The target is a bacterial GCN5-type N-acetyltransferase, from a family of enzymes that transfer acetyl groups from acetyl-CoA. The site is an exposed strand edge, together with the neighboring strands, helices and loops.

Target sequence: MRGEPGTILGFIKMGPVDFDLPPDQPTDDAVELHQLYVAEAAKGTGVAAALMDWGIAWARARASILYLSVFVDNDRAQAFYRRYGFVDVGRNAFRVGNHIDEDRFFRLDL

Starting binder, an 89-residue minibinder: MLFYIERKNGKIEMKELEPEYERPFYVKTLAKEVLKRLDVKDEEKALKKAYKFIKKIAIREYGFSEKEAEEIKEEAKKKLKEEIKKLKQ

In silico complex, binder last:
Amino acid sequence: MRGEPGTILGFIKMGPVDFDLPPDQPTDDAVELHQLYVAEAAKGTGVAAALMDWGIAWARARASILYLSVFVDNDRAQAFYRRYGFVDVGRNAFRVGNHIDEDRFFRLDL
Amino acid sequence: MLFYIERKNGKIEMKELEPEYERPFYVKTLAKEVLKRLDVKDEEKALKKAYKFIKKIAIREYGFSEKEAEEIKEEAKKKLKEEIKKLKQ
């Protein structure tokens, strides 16, 4: 990072698959979208699409499958991912404090 | 690999972030995001509320695990106090 950053509008983090996928999902040639954040003031401005475009390009250069995990209640994010062609491939349960939360695994074939 | 979009000097810029800068980036971004959600007129109440928000935002919006959120929480608290001081100048 050179110099002080300005106002952060959003970020995306890509990397290796770091969650336990359902048994029928391959991991050998896959990568993961770990984080996609868009600041409230930047929503509806194309920032999410720009970040996703970069993430997909990054993934396509490295793997044939891109996975992500999204909260079951996050209809807006799921709709966004579905517009890019992601499909729901199963349940991801994880612990938050004393509770088990539920995500869905989404998959994009690249 | 982290890629981010910022507004600086009226320009929108897209940048990749080197891995060694990821933790400072998350700490700063998280602190500033929490600050935006506070009414700083009542600082004592605002700070108390902010400490609850730090971990929640890290998990729910940034996608951190519980362990990652706990580790970054103290650094984010310190950074948040620094940002509040800048607003008082």

The binder's first strand pairs with the target backbone between T7 and M14. Its side chains meet target L9, V47, L51 and W54 on one side and I8 and F11 on the other, while the binder's helices reach target Q35 and Y37. None of these binders has been made or tested, so every structure and binding effect is a prediction.

Each round mutates the binder and compares it with the reference, the best design up to that point. Mutations carry forward only when the variant becomes the new reference.

Changing F to N at position 64 is predicted to make the binder bind much worse. This loop phenylalanine rests against target Q35, and with asparagine the complex has no reliable placement. The position may need a nonpolar side chain, though there are no new contacts to check that against.

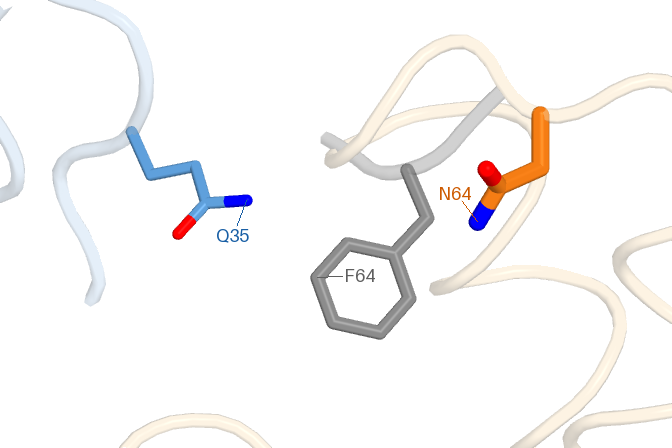
F to N at binder position 64 near target Q35, laid onto the earlier design's pose, with the old side chain gray, the new one orange and target residues blue. Only one of the repeated predictions is pictured each time, with dashes for its possible hydrogen bonds; only those that persist from model to model count as bonds in the text.

Engineered into the reference, the mutation Y to M at position 62 tightens predicted binding, and the variant becomes the reference. Both residues, in the second helix, touch target F11 and Y37 and make a backbone hydrogen bond to Q35. With the partners unchanged, flexible methionine may simply fit between the target's rings more comfortably than a rigid tyrosine.

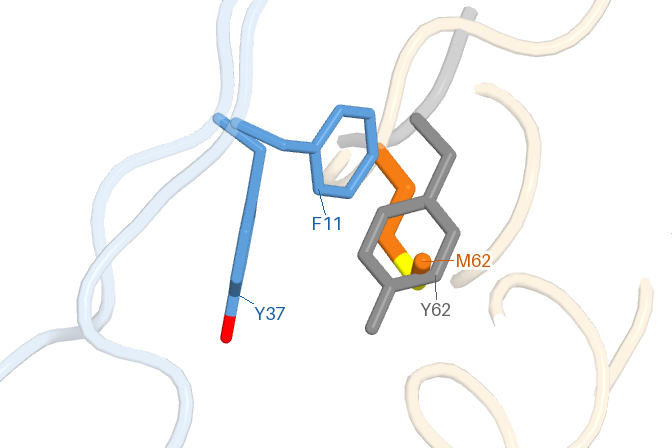
Y to M at binder position 62, with target F11 and Y37.

Introducing F to Q at position 3, E to A at position 22 and E to K at position 33 is expected to lower binding sharply. In the reference, binder F3 lies against target I12, L51 and W54, E22 forms a salt bridge with target K13, and E33 hydrogen-bonds to target Y37. The variant cannot be placed with confidence, and any of these losses could contribute.

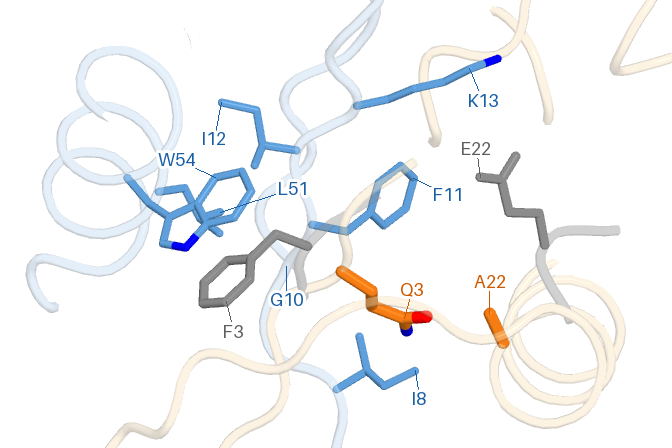
F to Q at binder position 3 and E to A at position 22, with target residues including I12, K13, L51 and W54.

With I to T at position 5 and F to L at position 25, the binder is modelled to bind much worse. Threonine keeps the strand pairing and adds a hydrogen bond to the backbone of target G10, but of isoleucine's nonpolar partners, L9, V47 and L51, it retains only L51. Leucine still reaches target I8 and F11. Poorer hydrophobic cover at position 5 is a plausible cause, although the smaller residue at 25 may share the blame.

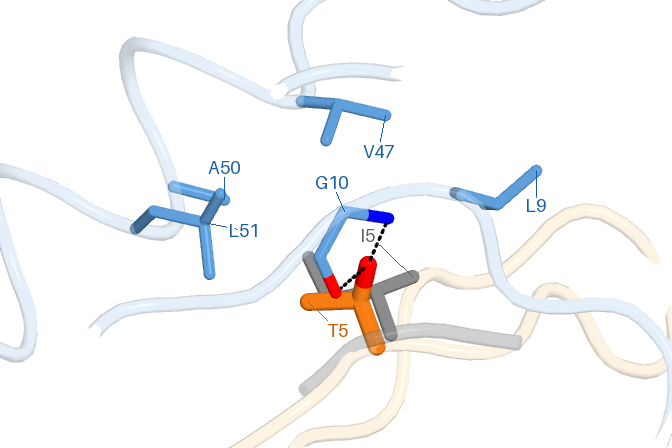
I to T at binder position 5, with target L9, G10, V47, A50 and L51.

Built into the reference, Y to H at position 4, E to I at position 6 and F to L at position 25 greatly loosen predicted binding. All three original residues touch target I8, and the two aromatics also cover target F11. No dependable pose emerges. Shrinking both rings may leave this patch poorly covered, but the mutations cannot be separated.

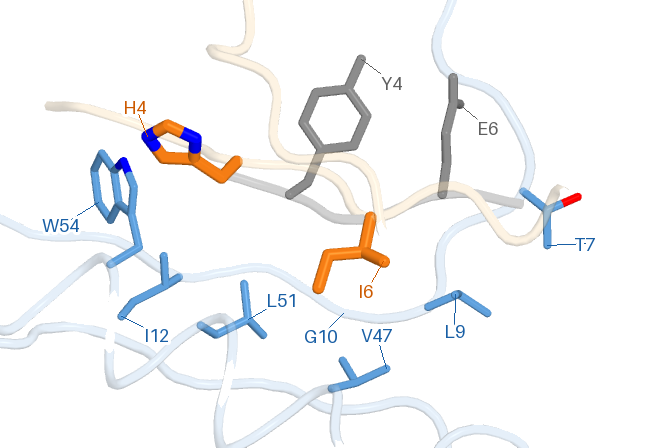
Y to H at binder position 4 and E to I at position 6, with target residues including T7, L9, G10 and I12.

Introducing R to K at position 60, F to L at position 64 and E to A at position 68 is expected to raise binding, and this becomes the reference. Arginine only grazes target H99 and D101, and lysine finds no lasting partner here. Leucine brushes target Q35 as phenylalanine does, and position 68 has no steady contact either way. The contacts do not explain the gain, but position 64 evidently need not be aromatic.

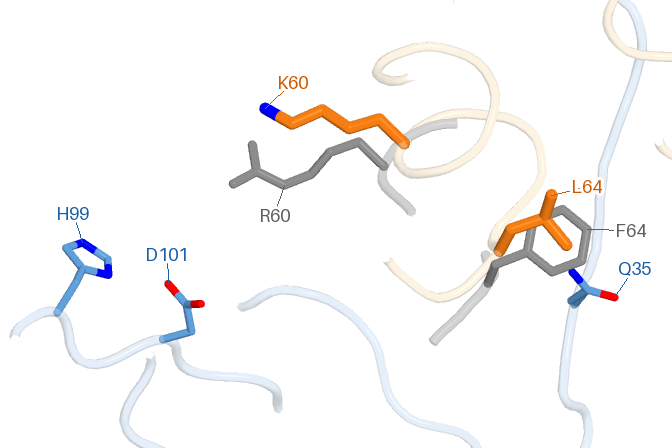
R to K at binder position 60 and F to L at position 64, with target Q35, H99 and D101.

Changing F to G at position 25, E to P at position 33 and M to Y at position 62 makes predicted binding much worse. The variant, which has no trustworthy pose, gives up the ring covering target I8 and F11 and the side chain bonded to target Y37, and undoes the earlier methionine gain. Glycine and proline could also destabilize the first helix.

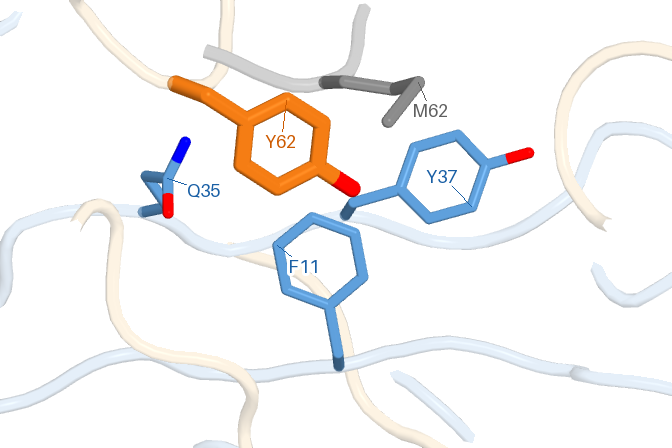
M to Y at binder position 62, laid onto the earlier design's pose, with target F11, Q35 and Y37.

In the reference, the mutation M to F at position 1 loosens computed binding. The backbone bond to target M14 survives and the ring reaches target W58, while binder Y26 stops leaning on target Q35. An added aromatic contact at the strand's end may not repay a small shift elsewhere.

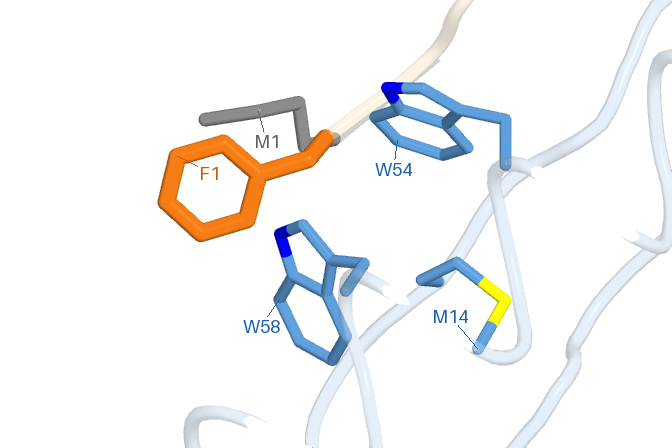
M to F at binder position 1, with target M14, W54 and W58.

Introducing R to M at position 7, Y to F at position 26 and M to L at position 62 is expected to lower binding greatly. Position 7 keeps its contacts with target T7 and L9. Phenylalanine still touches target F11 but, lacking the hydroxyl, loses the hydrogen bond and contact with Q35. Branched leucine only skims target F11 and Y37, so the damage probably lies in the helices.

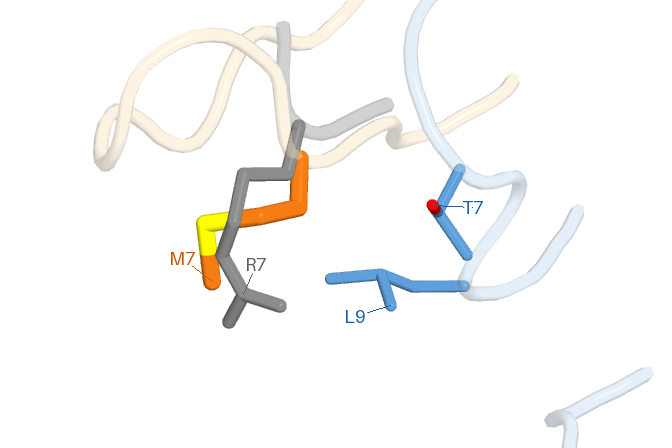
R to M at binder position 7, with target T7 and L9.

With I to M at position 5 and E to V at position 61, the binder is predicted to bind worse. Methionine contacts target V47, A50 and L51 but leaves L9, and it is less suited to a strand than isoleucine. Valine stays against target Y37 and removes a negative charge near target E40. Either mutation could carry the cost.

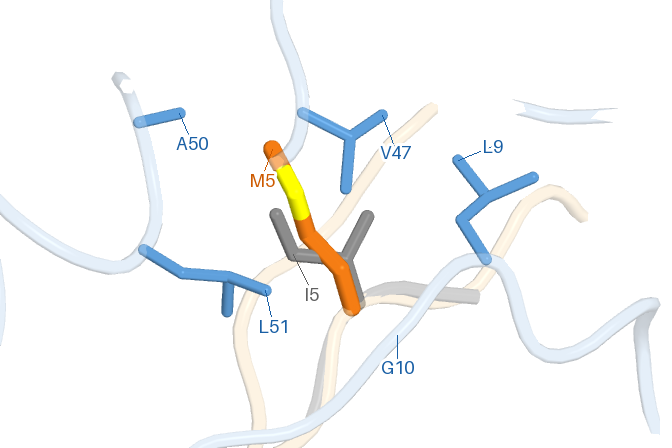
I to M at binder position 5, with target L9, G10, V47, A50 and L51.

Engineered into the reference, K to A at position 36 and E to K at position 66 tighten predicted binding, giving a new reference. The old lysine merely brushes target T7, and neither new residue has a steady target contact. However, binder E33 now lies against target Y37 and A39, and binder R37 forms a salt bridge with target E40. The benefit may be indirect, through better seating of the first helix.

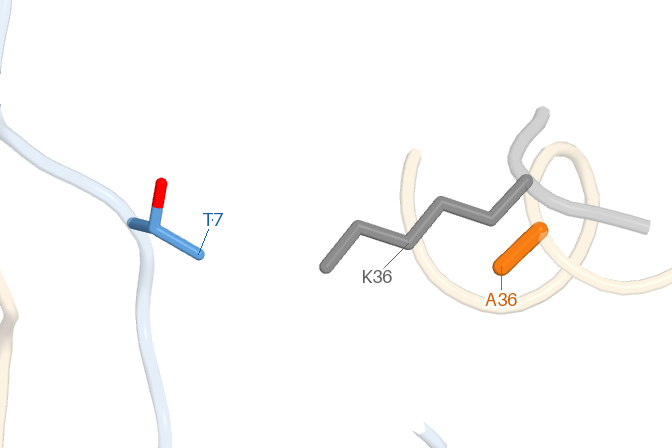
K to A at binder position 36, with target T7.

Introducing R to H at position 7, E to V at position 33 and E to R at position 61 is expected to lower binding. Histidine preserves the contacts with target T7 and L9. Valine touches target Y37 but cannot make glutamate's hydrogen bonds to that residue and to the E40 backbone. Arginine leaves Y37 and sits near the like-charged target K43, and binder R37 loses its salt bridge. Disruption of this polar patch is the likely cost.

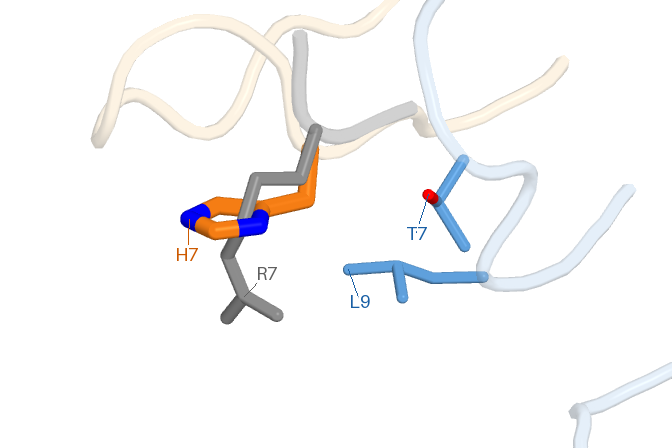
R to H at binder position 7, with target T7 and L9.

Changing M to E at position 1, R to F at position 7 and R to E at position 37 makes modelled binding much worse. The strand pairing holds, E1 gains a hydrogen bond to target W58, and F7 still meets target L9. The charge reversal at 37 removes the salt bridge to target E40, a reasonable suspect, though not an isolated one.

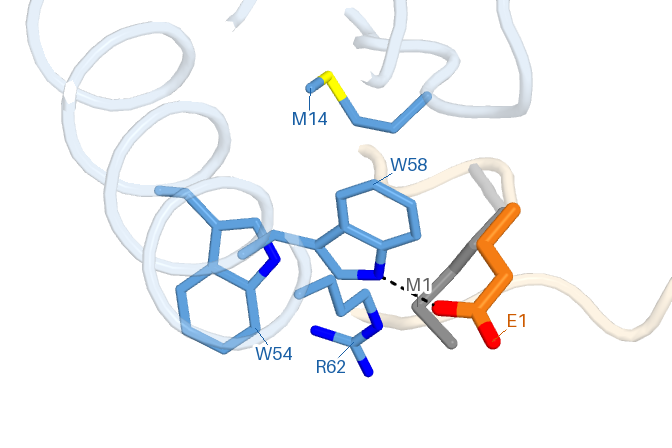
M to E at binder position 1, with target M14, W54, W58 and R62.

Placed in the reference, the mutation E to N at position 61 loosens predicted binding. Glutamate rests against target Y37, whereas the shorter asparagine makes only glancing contact with target L36, Y37 and K43. Although the reference's glutamate sits near the like-charged target E40, its reach and charge together appear to suit this spot better than any replacement tried.

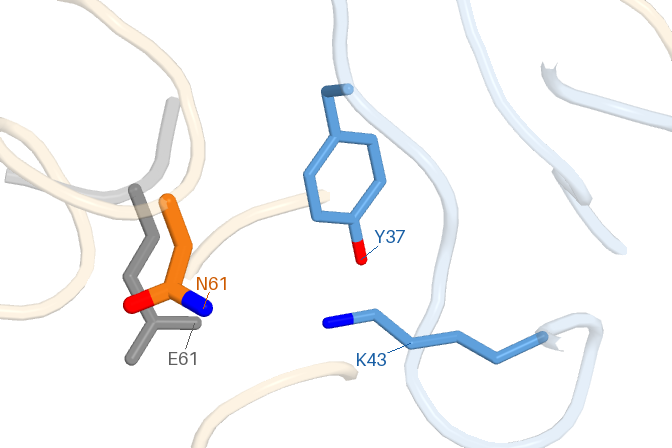
E to N at binder position 61, with target Y37 and K43.

Introducing M to A at position 14 is expected to leave binding about the same, and the reference is kept. This second-strand methionine touches target L51 and W54, and alanine does not. Binder F3 gains contact with target I12, which may compensate. The backbone bond from binder G63 to target Q35 also disappears without an evident penalty.

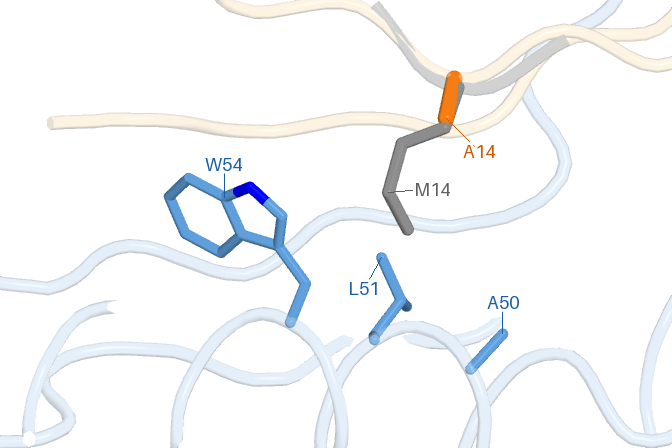
M to A at binder position 14, with target A50, L51 and W54.

With Y to T at position 26 and R to N at position 37, the binder is predicted to bind much worse. Neither shorter residue holds a contact with the target. The binder loses tyrosine's cover of target F11, its hydrogen bond to Q35 and the salt bridge to E40, probably loosening the first helix at both places.

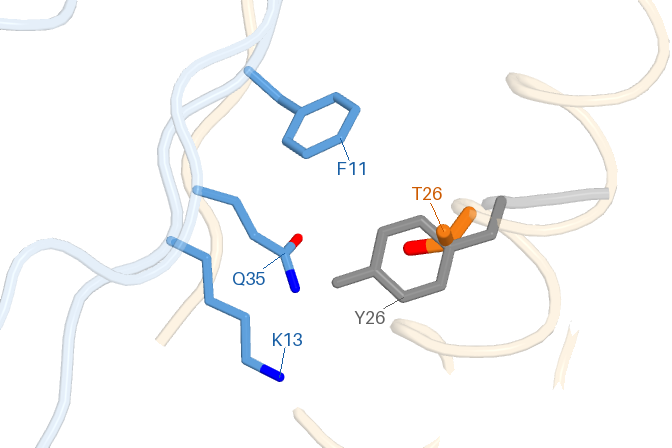
Y to T at binder position 26, with target F11, K13 and Q35.

Engineered into the reference, Y to Q at position 26 and M to Y at position 62 greatly weaken computed binding. Glutamine keeps a hydrogen bond to target Q35 but gives up F11, while tyrosine at 62 still touches target F11 and Y37. The hydrogen bond alone may be insufficient at 26, although restoring the less favored tyrosine at 62 confounds the comparison.

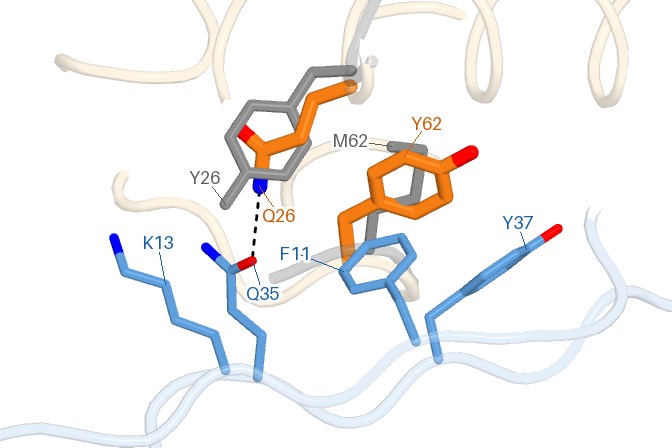
Y to Q at binder position 26 and M to Y at position 62, with target F11, K13, Q35 and Y37.

Introducing Y to F at position 21 and F to Q at position 25 is expected to lower binding sharply. Position 21 trades a faint touch on target M1 for contact with target R2. Glutamine at 25 keeps target I8 but loses F11, and binder E61 leaves target Y37. Replacing a ring with a polar amide on this nonpolar patch is the likelier cause.

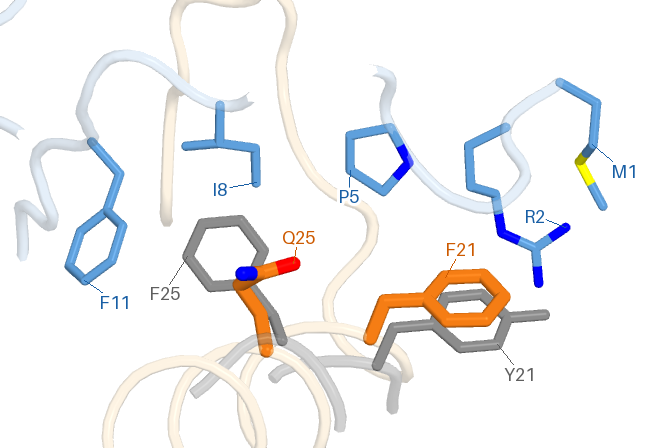
Y to F at binder position 21 and F to Q at position 25, with target M1, R2, P5, I8 and F11.

The best design is the reference established in round 11. It carries Y to M at position 62, R to K at 60, F to L at 64, E to A at 68, K to A at 36 and E to K at 66. It is predicted to bind far better than the start, with a confidently modelled interface.

Final binder: MLFYIERKNGKIEMKELEPEYERPFYVKTLAKEVLARLDVKDEEKALKKAYKFIKKIAIKEMGLSKKAAEEIKEEAKKKLKEEIKKLKQ

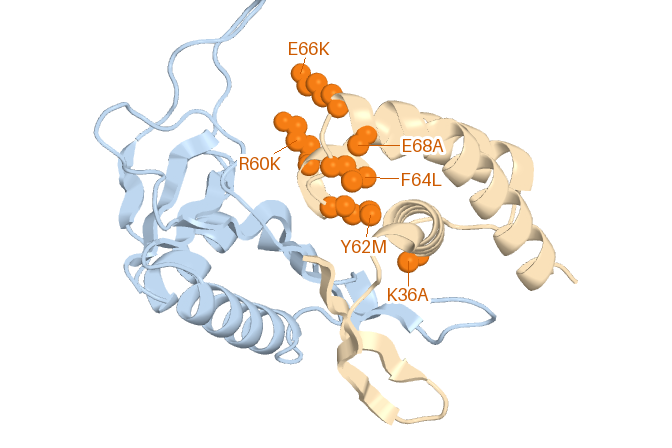
The final complex, with the target pale blue, the binder pale orange and side chains that differ from the start as orange spheres.

For this target, the predictions favor a binder strand paired with the target's T7 to M14 edge, with hydrophobic side chains on both faces. Binder F3 and I5 cover target W54, L9 and L51, while binder Y4, F25 and Y26 cover the patch around target I8 and F11. Tyrosine at 26 offers both a ring for target F11 and a hydroxyl for Q35. Most of these preferences rest on combined mutations, so individual contributions remain uncertain.

Single mutations give firmer support to methionine over tyrosine at binder position 62, glutamate over asparagine at 61, and methionine over phenylalanine at 1. Position 64 appears to want a nonpolar residue, whereas 14 tolerates alanine. Near target Y37 and E40, the models favor keeping the hydrogen bonds of binder E33 and the salt bridge of R37. They argue against small or polar replacements on the hydrophobic patches, helix breakers in the first helix, and positive charge at 61 beside target K43.